# Mutating a minibinder against an mRNA interferase

The target is an mRNA interferase from Dubosiella newyorkensis.

Target sequence: MNMGYNQGDIVWADFGPVRGHEQDGRRPALIISNHLLNQTGMYSVCPISTTTRRYPTYIELDGRTTTQGVIMADQNRTVNLARRNARKIEECPLDILEEVIRTIDELHAIL

Starting binder sequence: MSRSEREAARGATENGLFEISTLFMKRFFREVLEGSLEELEEARRRFKRLFPFVPEEDVDIFFEGLRRIFEAAEAQ

Backbone model:
Amino acid sequence: MNMGYNQGDIVWADFGPVRGHEQDGRRPALIISNHLLNQTGMYSVCPISTTTRRYPTYIELDGRTTTQGVIMADQNRTVNLARRNARKIEECPLDILEEVIRTIDELHAIL
Amino acid sequence: MSRSEREAARGATENGLFEISTLFMKRFFREVLEGSLEELEEARRRFKRLFPFVPEEDVDIFFEGLRRIFEAAEAQ
Repeated sequence: MNMGYNQGDIVWADFGPVRGHEQDGRRPALIISNHLLNQTGMYSVCPISTTTRRYPTYIELDGRTTTQGVIMADQNRTVNLARRNARKIEECPLDILEEVIRTIDELHAIL
Repeated sequence: MSRSEREAARGATENGLFEISTLFMKRFFREVLEGSLEELEEARRRFKRLFPFVPEEDVDIFFEGLRRIFEAAEAQ
């Protein structure tokens, strides 16, 4: 049985204080890394927030999920979820996941 | 890489929590997988220089995972 989390999972997790990060605390996050990284216990995630602020890098969840808010693609980070009391909530729709990953790639593209 | 991403990668750990820039992790992970199992000990030293805030237990877990990836590839 796979005890880990998968790309596209929306999970609850504890995000401890990190200087300058407004997304600290227990909150939902989208896993964007694939199984190659995930099997090491490290996961790349984007926090999800109910903030009313909108930047072009925020991707909105819609009525297909019970989780509400925006996925903050620019706030992605790689963490070890084992220390964060993580629990899977649901799976993100594939088109939204693809948009998040595309947005991250665009932010790092050489222009 | 932005200065903000570097600062987040070097952010203080509390209760063993840490965050690594996903861009830096992506580059590091790819570089390691393009190498070989024999190079893994050097990669571990490099990881610890890049991310000195990561607790040793978490470094062990991460590199155990990398070792398994190489071993699975050799078994094919």

All structures and binding changes here are computed by a predictive model rather than measured at the bench.

## Trial 1: isoleucine 69 to valine

The starting binder is our first reference. Its Ile69, in helix 4, rests against the target's Gln39. In this model, shortening it to valine appears to leave the binder worse at binding, so Ile69 stays.

Valine still reaches Gln39, and hydrogen bonds even appear from binder Gly16 and Arg68 to target Asn80 and Gln39, respectively. The contacts do not explain the loss, though the smaller side chain may fit less snugly.

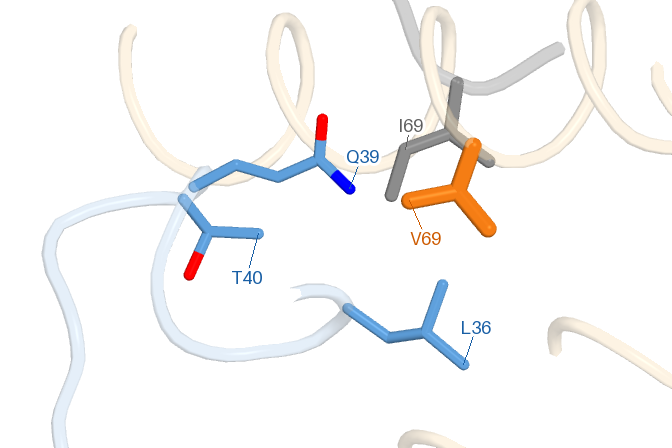
Isoleucine 69 to valine near target Leu36, Gln39 and Thr40, with the old side chain gray, the new one orange and target residues blue. In every panel, a dashed line is a polar contact in that particular model; only those that persist from model to model count as bonds in the text.

## Trial 2: phenylalanine 18 to leucine

The binder's loop residue Phe18 lies against target Met42 and Asn80, while its backbone hydrogen-bonds to Arg84. Leucine here is a large predicted loss for binding, and we keep Phe18.

The model cannot place the variant reliably. Leucine is also hydrophobic, so the site probably needs the breadth and flat face of an aromatic ring.

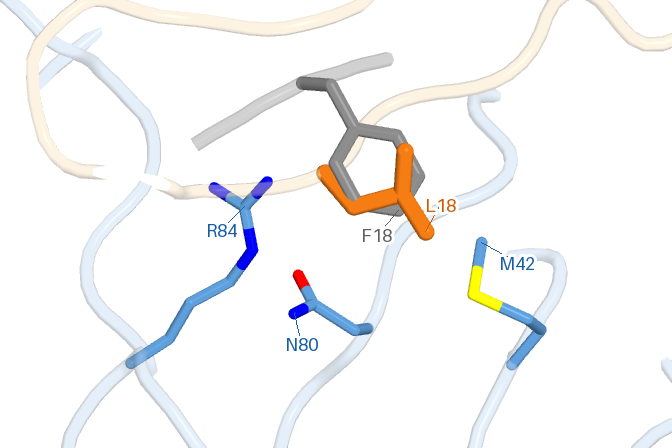
Phenylalanine 18 to leucine beside target Met42, Asn80 and Arg84.

## Trial 3: leucine 17 to alanine, isoleucine 20 to serine, phenylalanine 62 to histidine

In the binder's loop, Leu17 leans on target Arg83 and Arg84, and Ile20 pairs backbone to backbone with Thr78. From helix 4, Phe62 covers the target's Thr40 and Met42. Should the binder carry all three mutations, its affinity is expected to fall steeply, so none is kept.

No dependable complex emerges. Each mutation reduces hydrophobic surface, a plausible cause, but we cannot single one out.

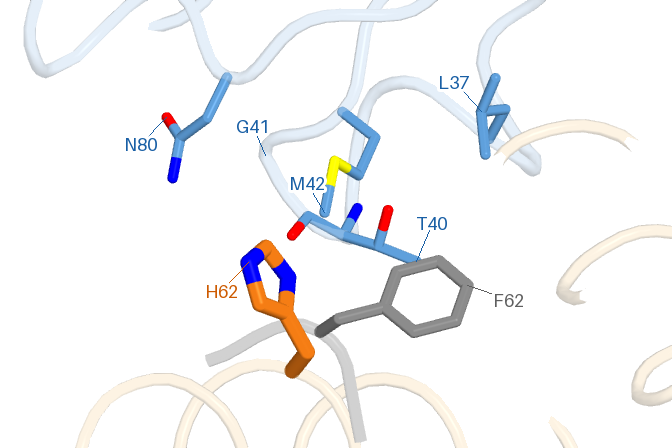
Phenylalanine 62 to histidine, overlaid on the reference pose near target Thr40 and Met42.

## Trial 4: leucine 17 to threonine, isoleucine 20 to tyrosine, phenylalanine 29 to tryptophan

The same two loop positions, facing target Arg83, Arg84 and Thr78, now change along with Phe29, which sits in helix 2 against the target's Leu36 and Leu37. What this combination does is sharply reduce predicted binding, and the reference stands.

The binder's placement becomes uncertain. The larger rings might crowd the interface, or threonine might cover the arginines poorly.

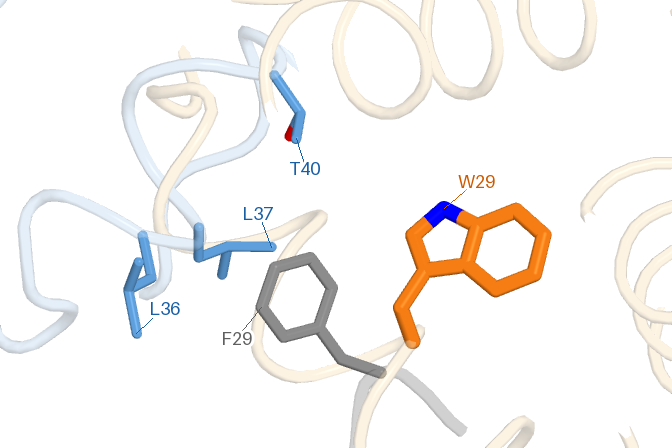
Phenylalanine 29 to tryptophan, overlaid on the reference pose near target Leu36, Leu37 and Thr40.

## Trial 5: phenylalanine 18 to alanine, aspartate 58 to glutamate

Binder Phe18 contacts target Met42 and Asn80. Asp58, in helix 4, hydrogen-bonds to that same asparagine and forms a salt bridge with the target's Arg83. This pair of substitutions is predicted to underperform the reference badly and is dropped.

There is no trustworthy pose to inspect. Given trial 2, losing the ring could be enough, which leaves the longer acid unjudged.

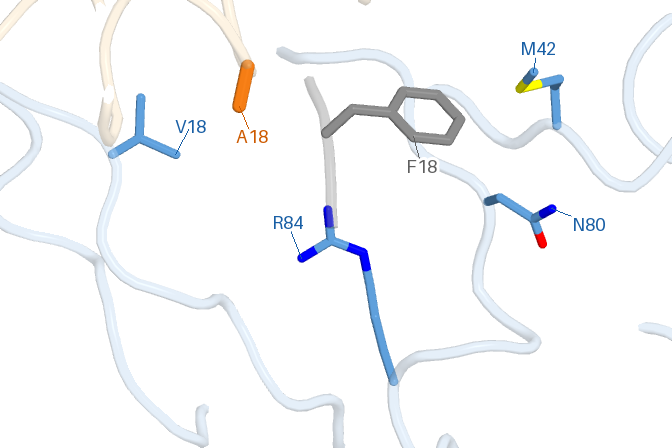
Phenylalanine 18 to alanine, overlaid on the reference pose near target Met42, Asn80 and Arg84.

## Trial 6: leucine 17 to glutamate, leucine 23 to lysine

Two binder leucines take on charges: Leu17, against target Arg83 and Arg84, and Leu23, in helix 2 against target His108. In the model, the variant appears to bind less well, so both leucines stay.

Lys23 keeps the His108 contact, and the binder gains backbone hydrogen bonds to target Asn80 and packing on Met42. Glu17, however, loses Arg83 and approaches the target's Asp14. An acid looks attractive beside arginines, but repulsion from this aspartate may offset that. The lysine could also contribute.

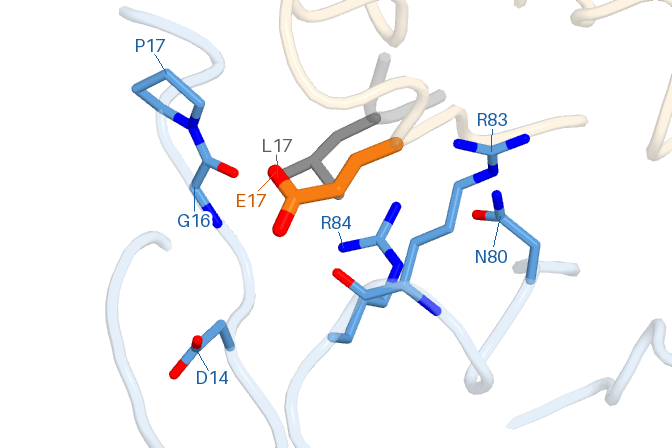
Leucine 17 to glutamate among target Asp14, Arg83 and Arg84.

## Trial 7: leucine 17 to phenylalanine

Here Leu17 alone changes, at its seat on the target's Arg83 and Arg84. Phenylalanine is a computed loss for binding and is not retained.

The ring keeps both arginines and also reaches target Asp14 and Gly16. Touching more residues need not mean fitting better, and I suspect the ring is too bulky for this polar patch.

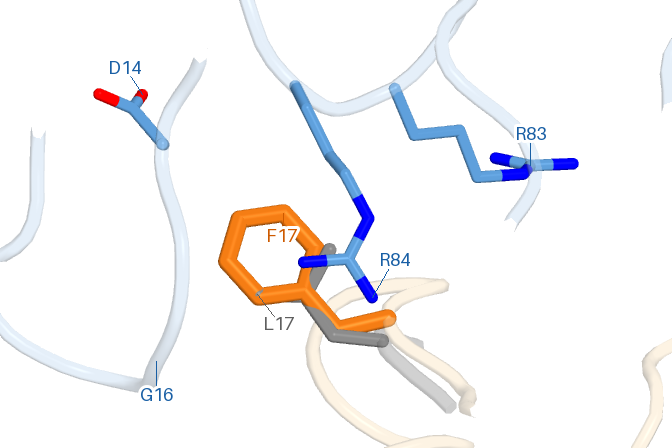
Leucine 17 to phenylalanine among target Asp14, Gly16, Arg83 and Arg84.

## Trial 8: methionine 1 to arginine

Met1, at the binder's N-terminus, has no consistent contact with the target. With arginine there, predicted affinity rises, and this variant becomes the reference.

Arg1 makes no lasting contact either, so the interface offers no explanation. Any effect is presumably indirect.

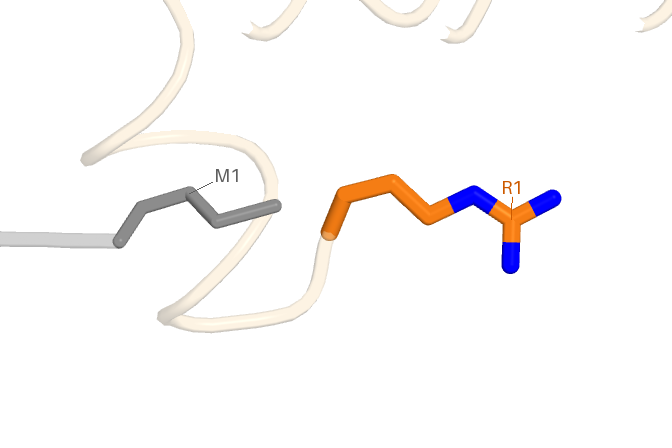
Methionine 1 to arginine, with the old binder overlaid on the new pose and no target residue near enough to draw.

## Trial 9: threonine 22 to glutamine, isoleucine 61 to glutamine

The binder's Thr22, early in helix 2, hydrogen-bonds to target Asn76 and Thr78 and to the backbone of Arg77 and Thr78. Ile61, in helix 4, only grazes target Thr40. The computed effect of the two glutamines is to reduce binding greatly, and neither is kept.

The model finds no convincing arrangement. Thr22 is the likelier culprit, since a long amide would struggle to replace a short, closely held hydroxyl, but the mutations are not separated.

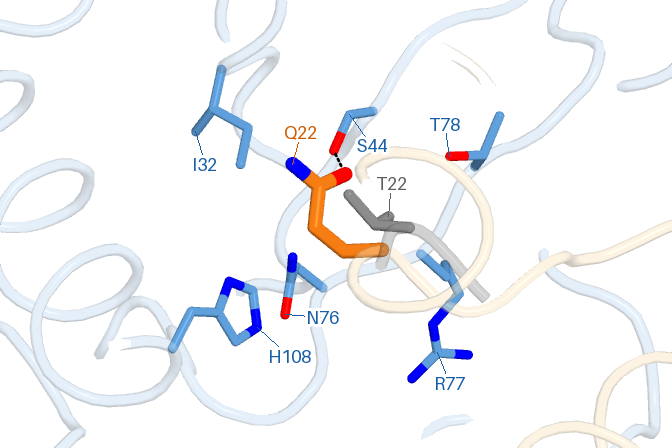
Threonine 22 to glutamine beside target Asn76, Arg77 and Thr78.

## Trial 10: methionine 25 to alanine

From helix 2, binder Met25 nestles against target Leu37 and Thr78. The alanine variant is predicted to fall far short of the reference, so methionine stays.

It has no well-defined binding mode. Cutting the side chain back to a methyl probably leaves a hollow in the hydrophobic interface.

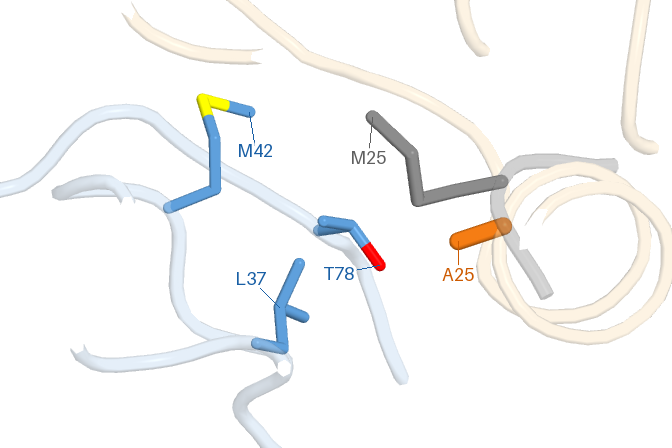
Methionine 25 to alanine near target Leu37, Met42 and Thr78.

## Trial 11: threonine 13 to serine

In the reference, the binder's loop residue Thr13 touches target Pro17. In this model, serine appears to leave binding about the same, and the reference is unchanged.

Without the methyl group the proline contact fades, suggesting that it contributes little.

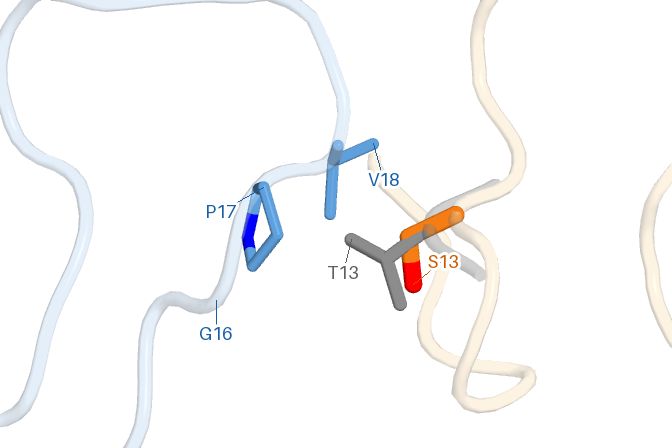
Threonine 13 to serine near target Gly16, Pro17 and Val18.

## Trial 12: phenylalanine 18 to leucine, leucine 23 to valine, phenylalanine 62 to tyrosine

Binder Phe18 and Phe62 both meet the target's Met42, while Leu23 meets its His108. Together, these mutations are a heavy predicted loss for binding and are discarded.

The complex is too uncertain to interpret. Leu18 did this alone in trial 2, so we learn little about its companions.

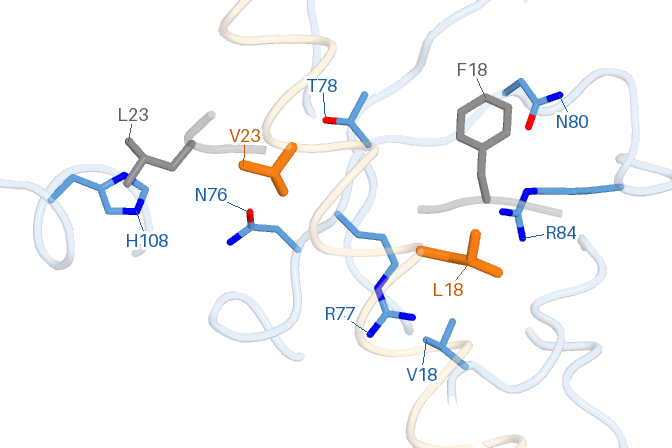
Phenylalanine 18 to leucine and leucine 23 to valine, overlaid on the reference pose near target Asn80, Arg84 and His108.

## Trial 13: glutamate 19 to serine

Glu19, in the binder's loop, lies along target Arg77 and Val79 and forms a salt bridge with the arginine. Should the binder carry serine instead, its modelled affinity falls a long way, so Glu19 remains.

Serine still touches Arg77, but the salt bridge and the Val79 contact are gone. The position seems to need glutamate's charge and reach.

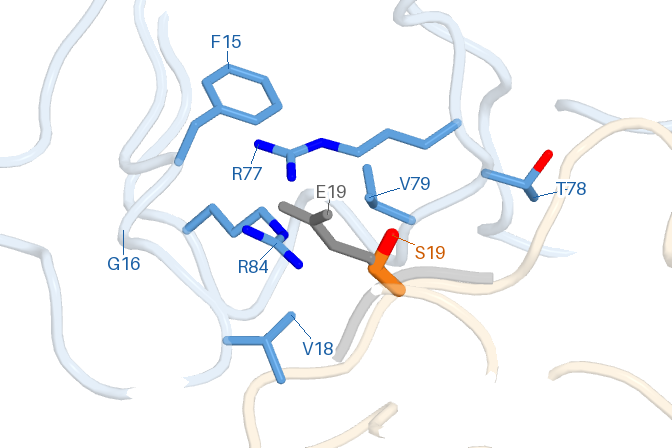
Glutamate 19 to serine beside target Arg77 and Val79.

## Trial 14: glutamate 19 to glutamine, leucine 23 to isoleucine, aspartate 58 to tyrosine

The binder's Glu19 and Asp58 pair with target Arg77 and Arg83, respectively, and Leu23 rests on His108. What these mutations do, by prediction, is cut binding severely, and we keep none.

No credible pose results. Removing both acids forfeits their salt bridges, a likely cause, although each mutation's share is unknown.

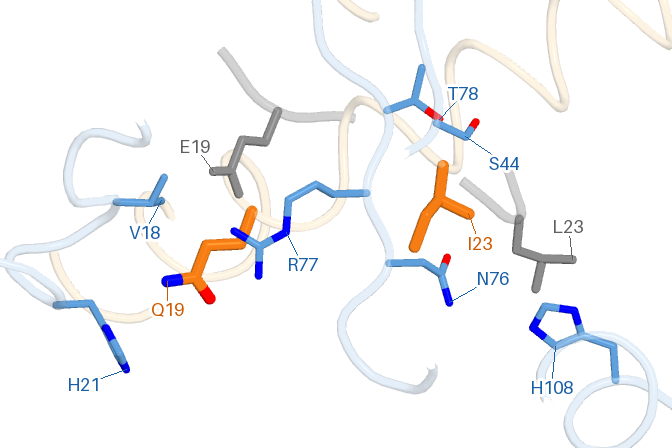
Glutamate 19 to glutamine and leucine 23 to isoleucine, overlaid on the reference pose near target Arg77 and His108.

## Trial 15: phenylalanine 62 to tyrosine

This time binder Phe62, against target Thr40 and Met42, gains a hydroxyl with nothing else changed. The variant is computed to trail the reference by a wide margin and is set aside.

The model cannot settle on a complex. The site may have neither room nor a partner for a polar group, which would also fit the histidine result in trial 3.

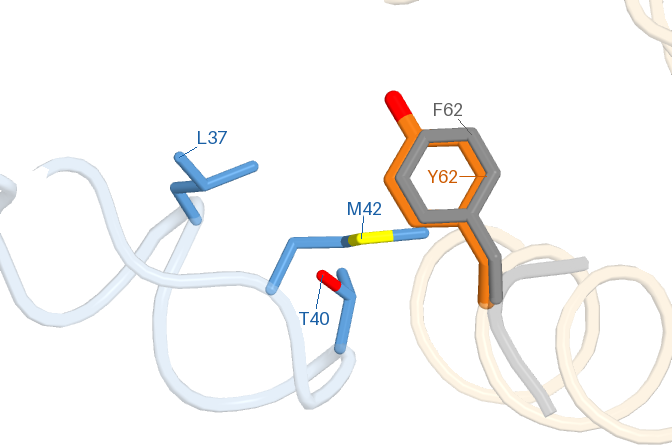
Phenylalanine 62 to tyrosine near target Leu37, Thr40 and Met42.

## Trial 16: threonine 13 to serine, phenylalanine 18 to tyrosine, phenylalanine 24 to glutamate

Binder Thr13 touches target Pro17, and Phe18 lies on Met42 and Asn80. Phe24, in helix 2, has no regular target contact. In the model, these mutations appear to make the binder better at binding, and all three enter the reference.

Tyr18 preserves the ring's packing and the backbone bond to target Arg84, and adds a hydrogen bond to Asn80. Neither Ser13 nor Glu24 holds a target contact. The new bond is an appealing explanation, especially as Ser13 alone was neutral, but Glu24 may help indirectly.

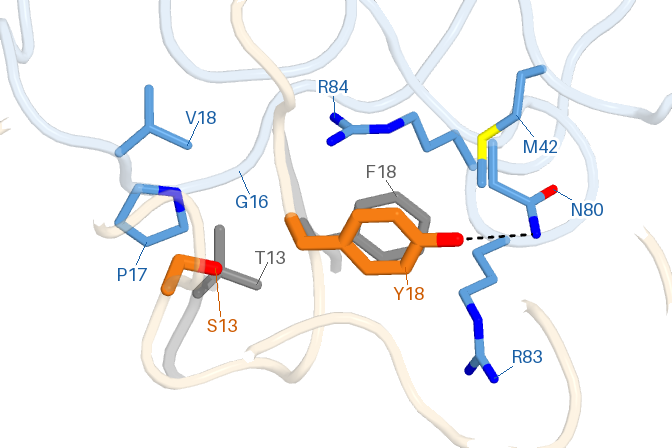
Phenylalanine 18 to tyrosine and threonine 13 to serine, with target Pro17, Met42, Asn80 and Arg84.

## Trial 17: alanine 9 to glycine, leucine 17 to phenylalanine

Ala9, in the binder's helix 1, makes no persistent target contact, while Leu17 still sits on target Arg83 and Arg84. The pair is a major predicted loss for binding and is not adopted.

Phe17 loses Arg83, keeps Arg84 and spreads onto the target's Asp14, Phe15 and Gly16. Binder Tyr18 picks up Arg83, and Phe29 loses target Thr40. The ring may be displacing the loop, and glycine could loosen helix 1, perhaps explaining a steeper drop than in trial 7.

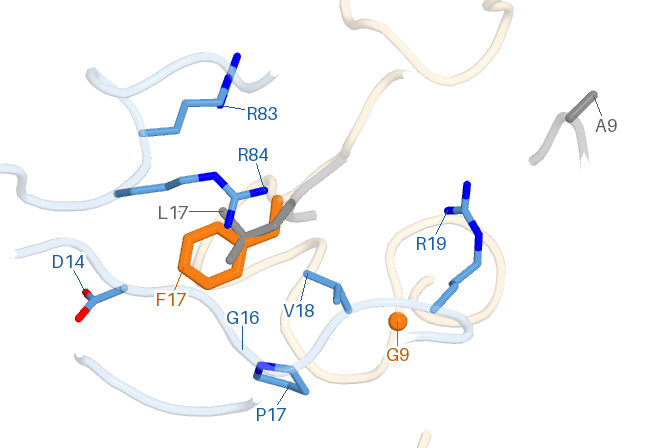
Leucine 17 to phenylalanine and alanine 9 to glycine, with target Asp14, Gly16, Arg83 and Arg84.

## Trial 18: isoleucine 61 to threonine, leucine 66 to valine

Both residues belong to the binder's helix 4 and just brush target Thr40. With the two smaller side chains, affinity is expected to rise, and this becomes the reference.

The replacements remain at the fringe, but binder Arg68 now hydrogen-bonds to the backbone of target Gln39, and Ile69 reaches Leu36. The helix may be settling more favorably, though neither mutation can take individual credit.

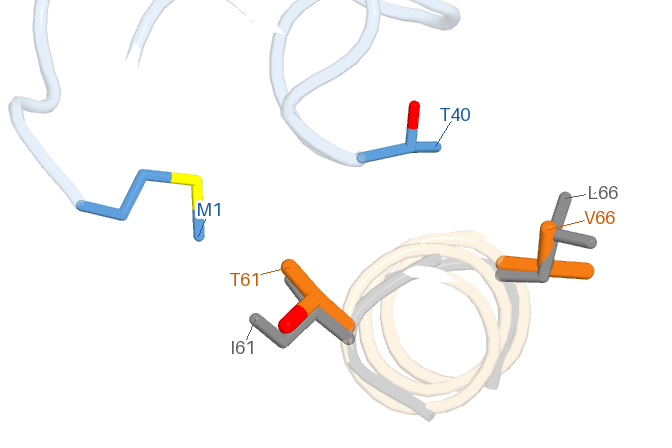
Isoleucine 61 to threonine and leucine 66 to valine, with target Met1 and Thr40.

## Trial 19: glutamate 14 to leucine

The binder's loop residue Glu14 has no stable partner on the target. Leucine leaves predicted binding essentially as it was, so glutamate stays.

Leu14 does reach target Pro17, but as in trial 11, that contact seems to matter little.

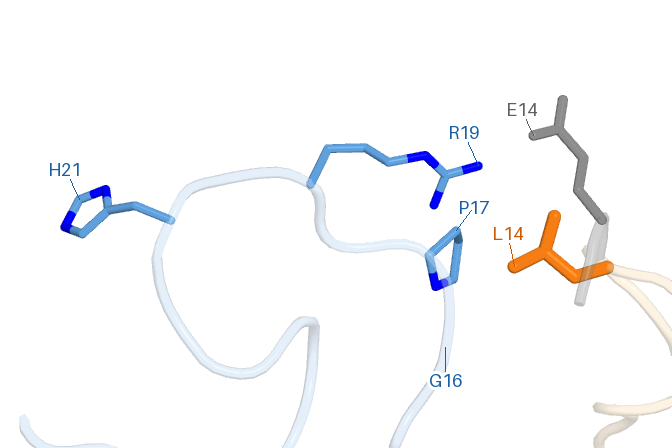
Glutamate 14 to leucine near target Pro17, Arg19 and His21.

## The resulting binder

The best design comes from trial 18 and carries Arg1, Ser13, Tyr18, Glu24, Thr61 and Val66. It is predicted to bind far better than the start, with a confidently modelled interface.

Final sequence: RSRSEREAARGASENGLYEISTLEMKRFFREVLEGSLEELEEARRRFKRLFPFVPEEDVDTFFEGVRRIFEAAEAQ

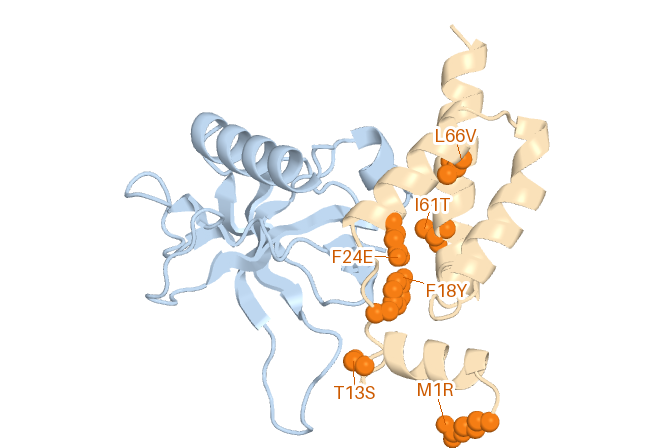
The final complex, with the target pale blue, the binder pale orange and the mutated side chains as orange spheres.

## What this target wants

The predictions favor a hydrophobic center around the target's Leu36, Leu37, Thr40 and Met42. On the binder, this means an aromatic ring at 18, with tyrosine able to bond to target Asn80, plus methionine at 25 and phenylalanine at 62. The best design also retains Phe29 and Leu23, though neither is tested alone.

Around that center, the model favors Glu19 against target Arg77, Leu17 against Arg83 and Arg84, and Ile69 against Gln39. Binder Asp58 pairing with target Arg83, and Thr22 and the Ile20 backbone bonding to target Thr78, also look worth preserving, although the evidence comes from combined mutations. Smaller residues at 61 and 66 are favored as a pair.

The predictions argue against removing the binder's ring at 18 or acid at 19, shortening 25 or 69, adding a hydroxyl at 62, and placing phenylalanine, or probably an acid, at 17. Reaching for the target's Pro17 brings no evident benefit.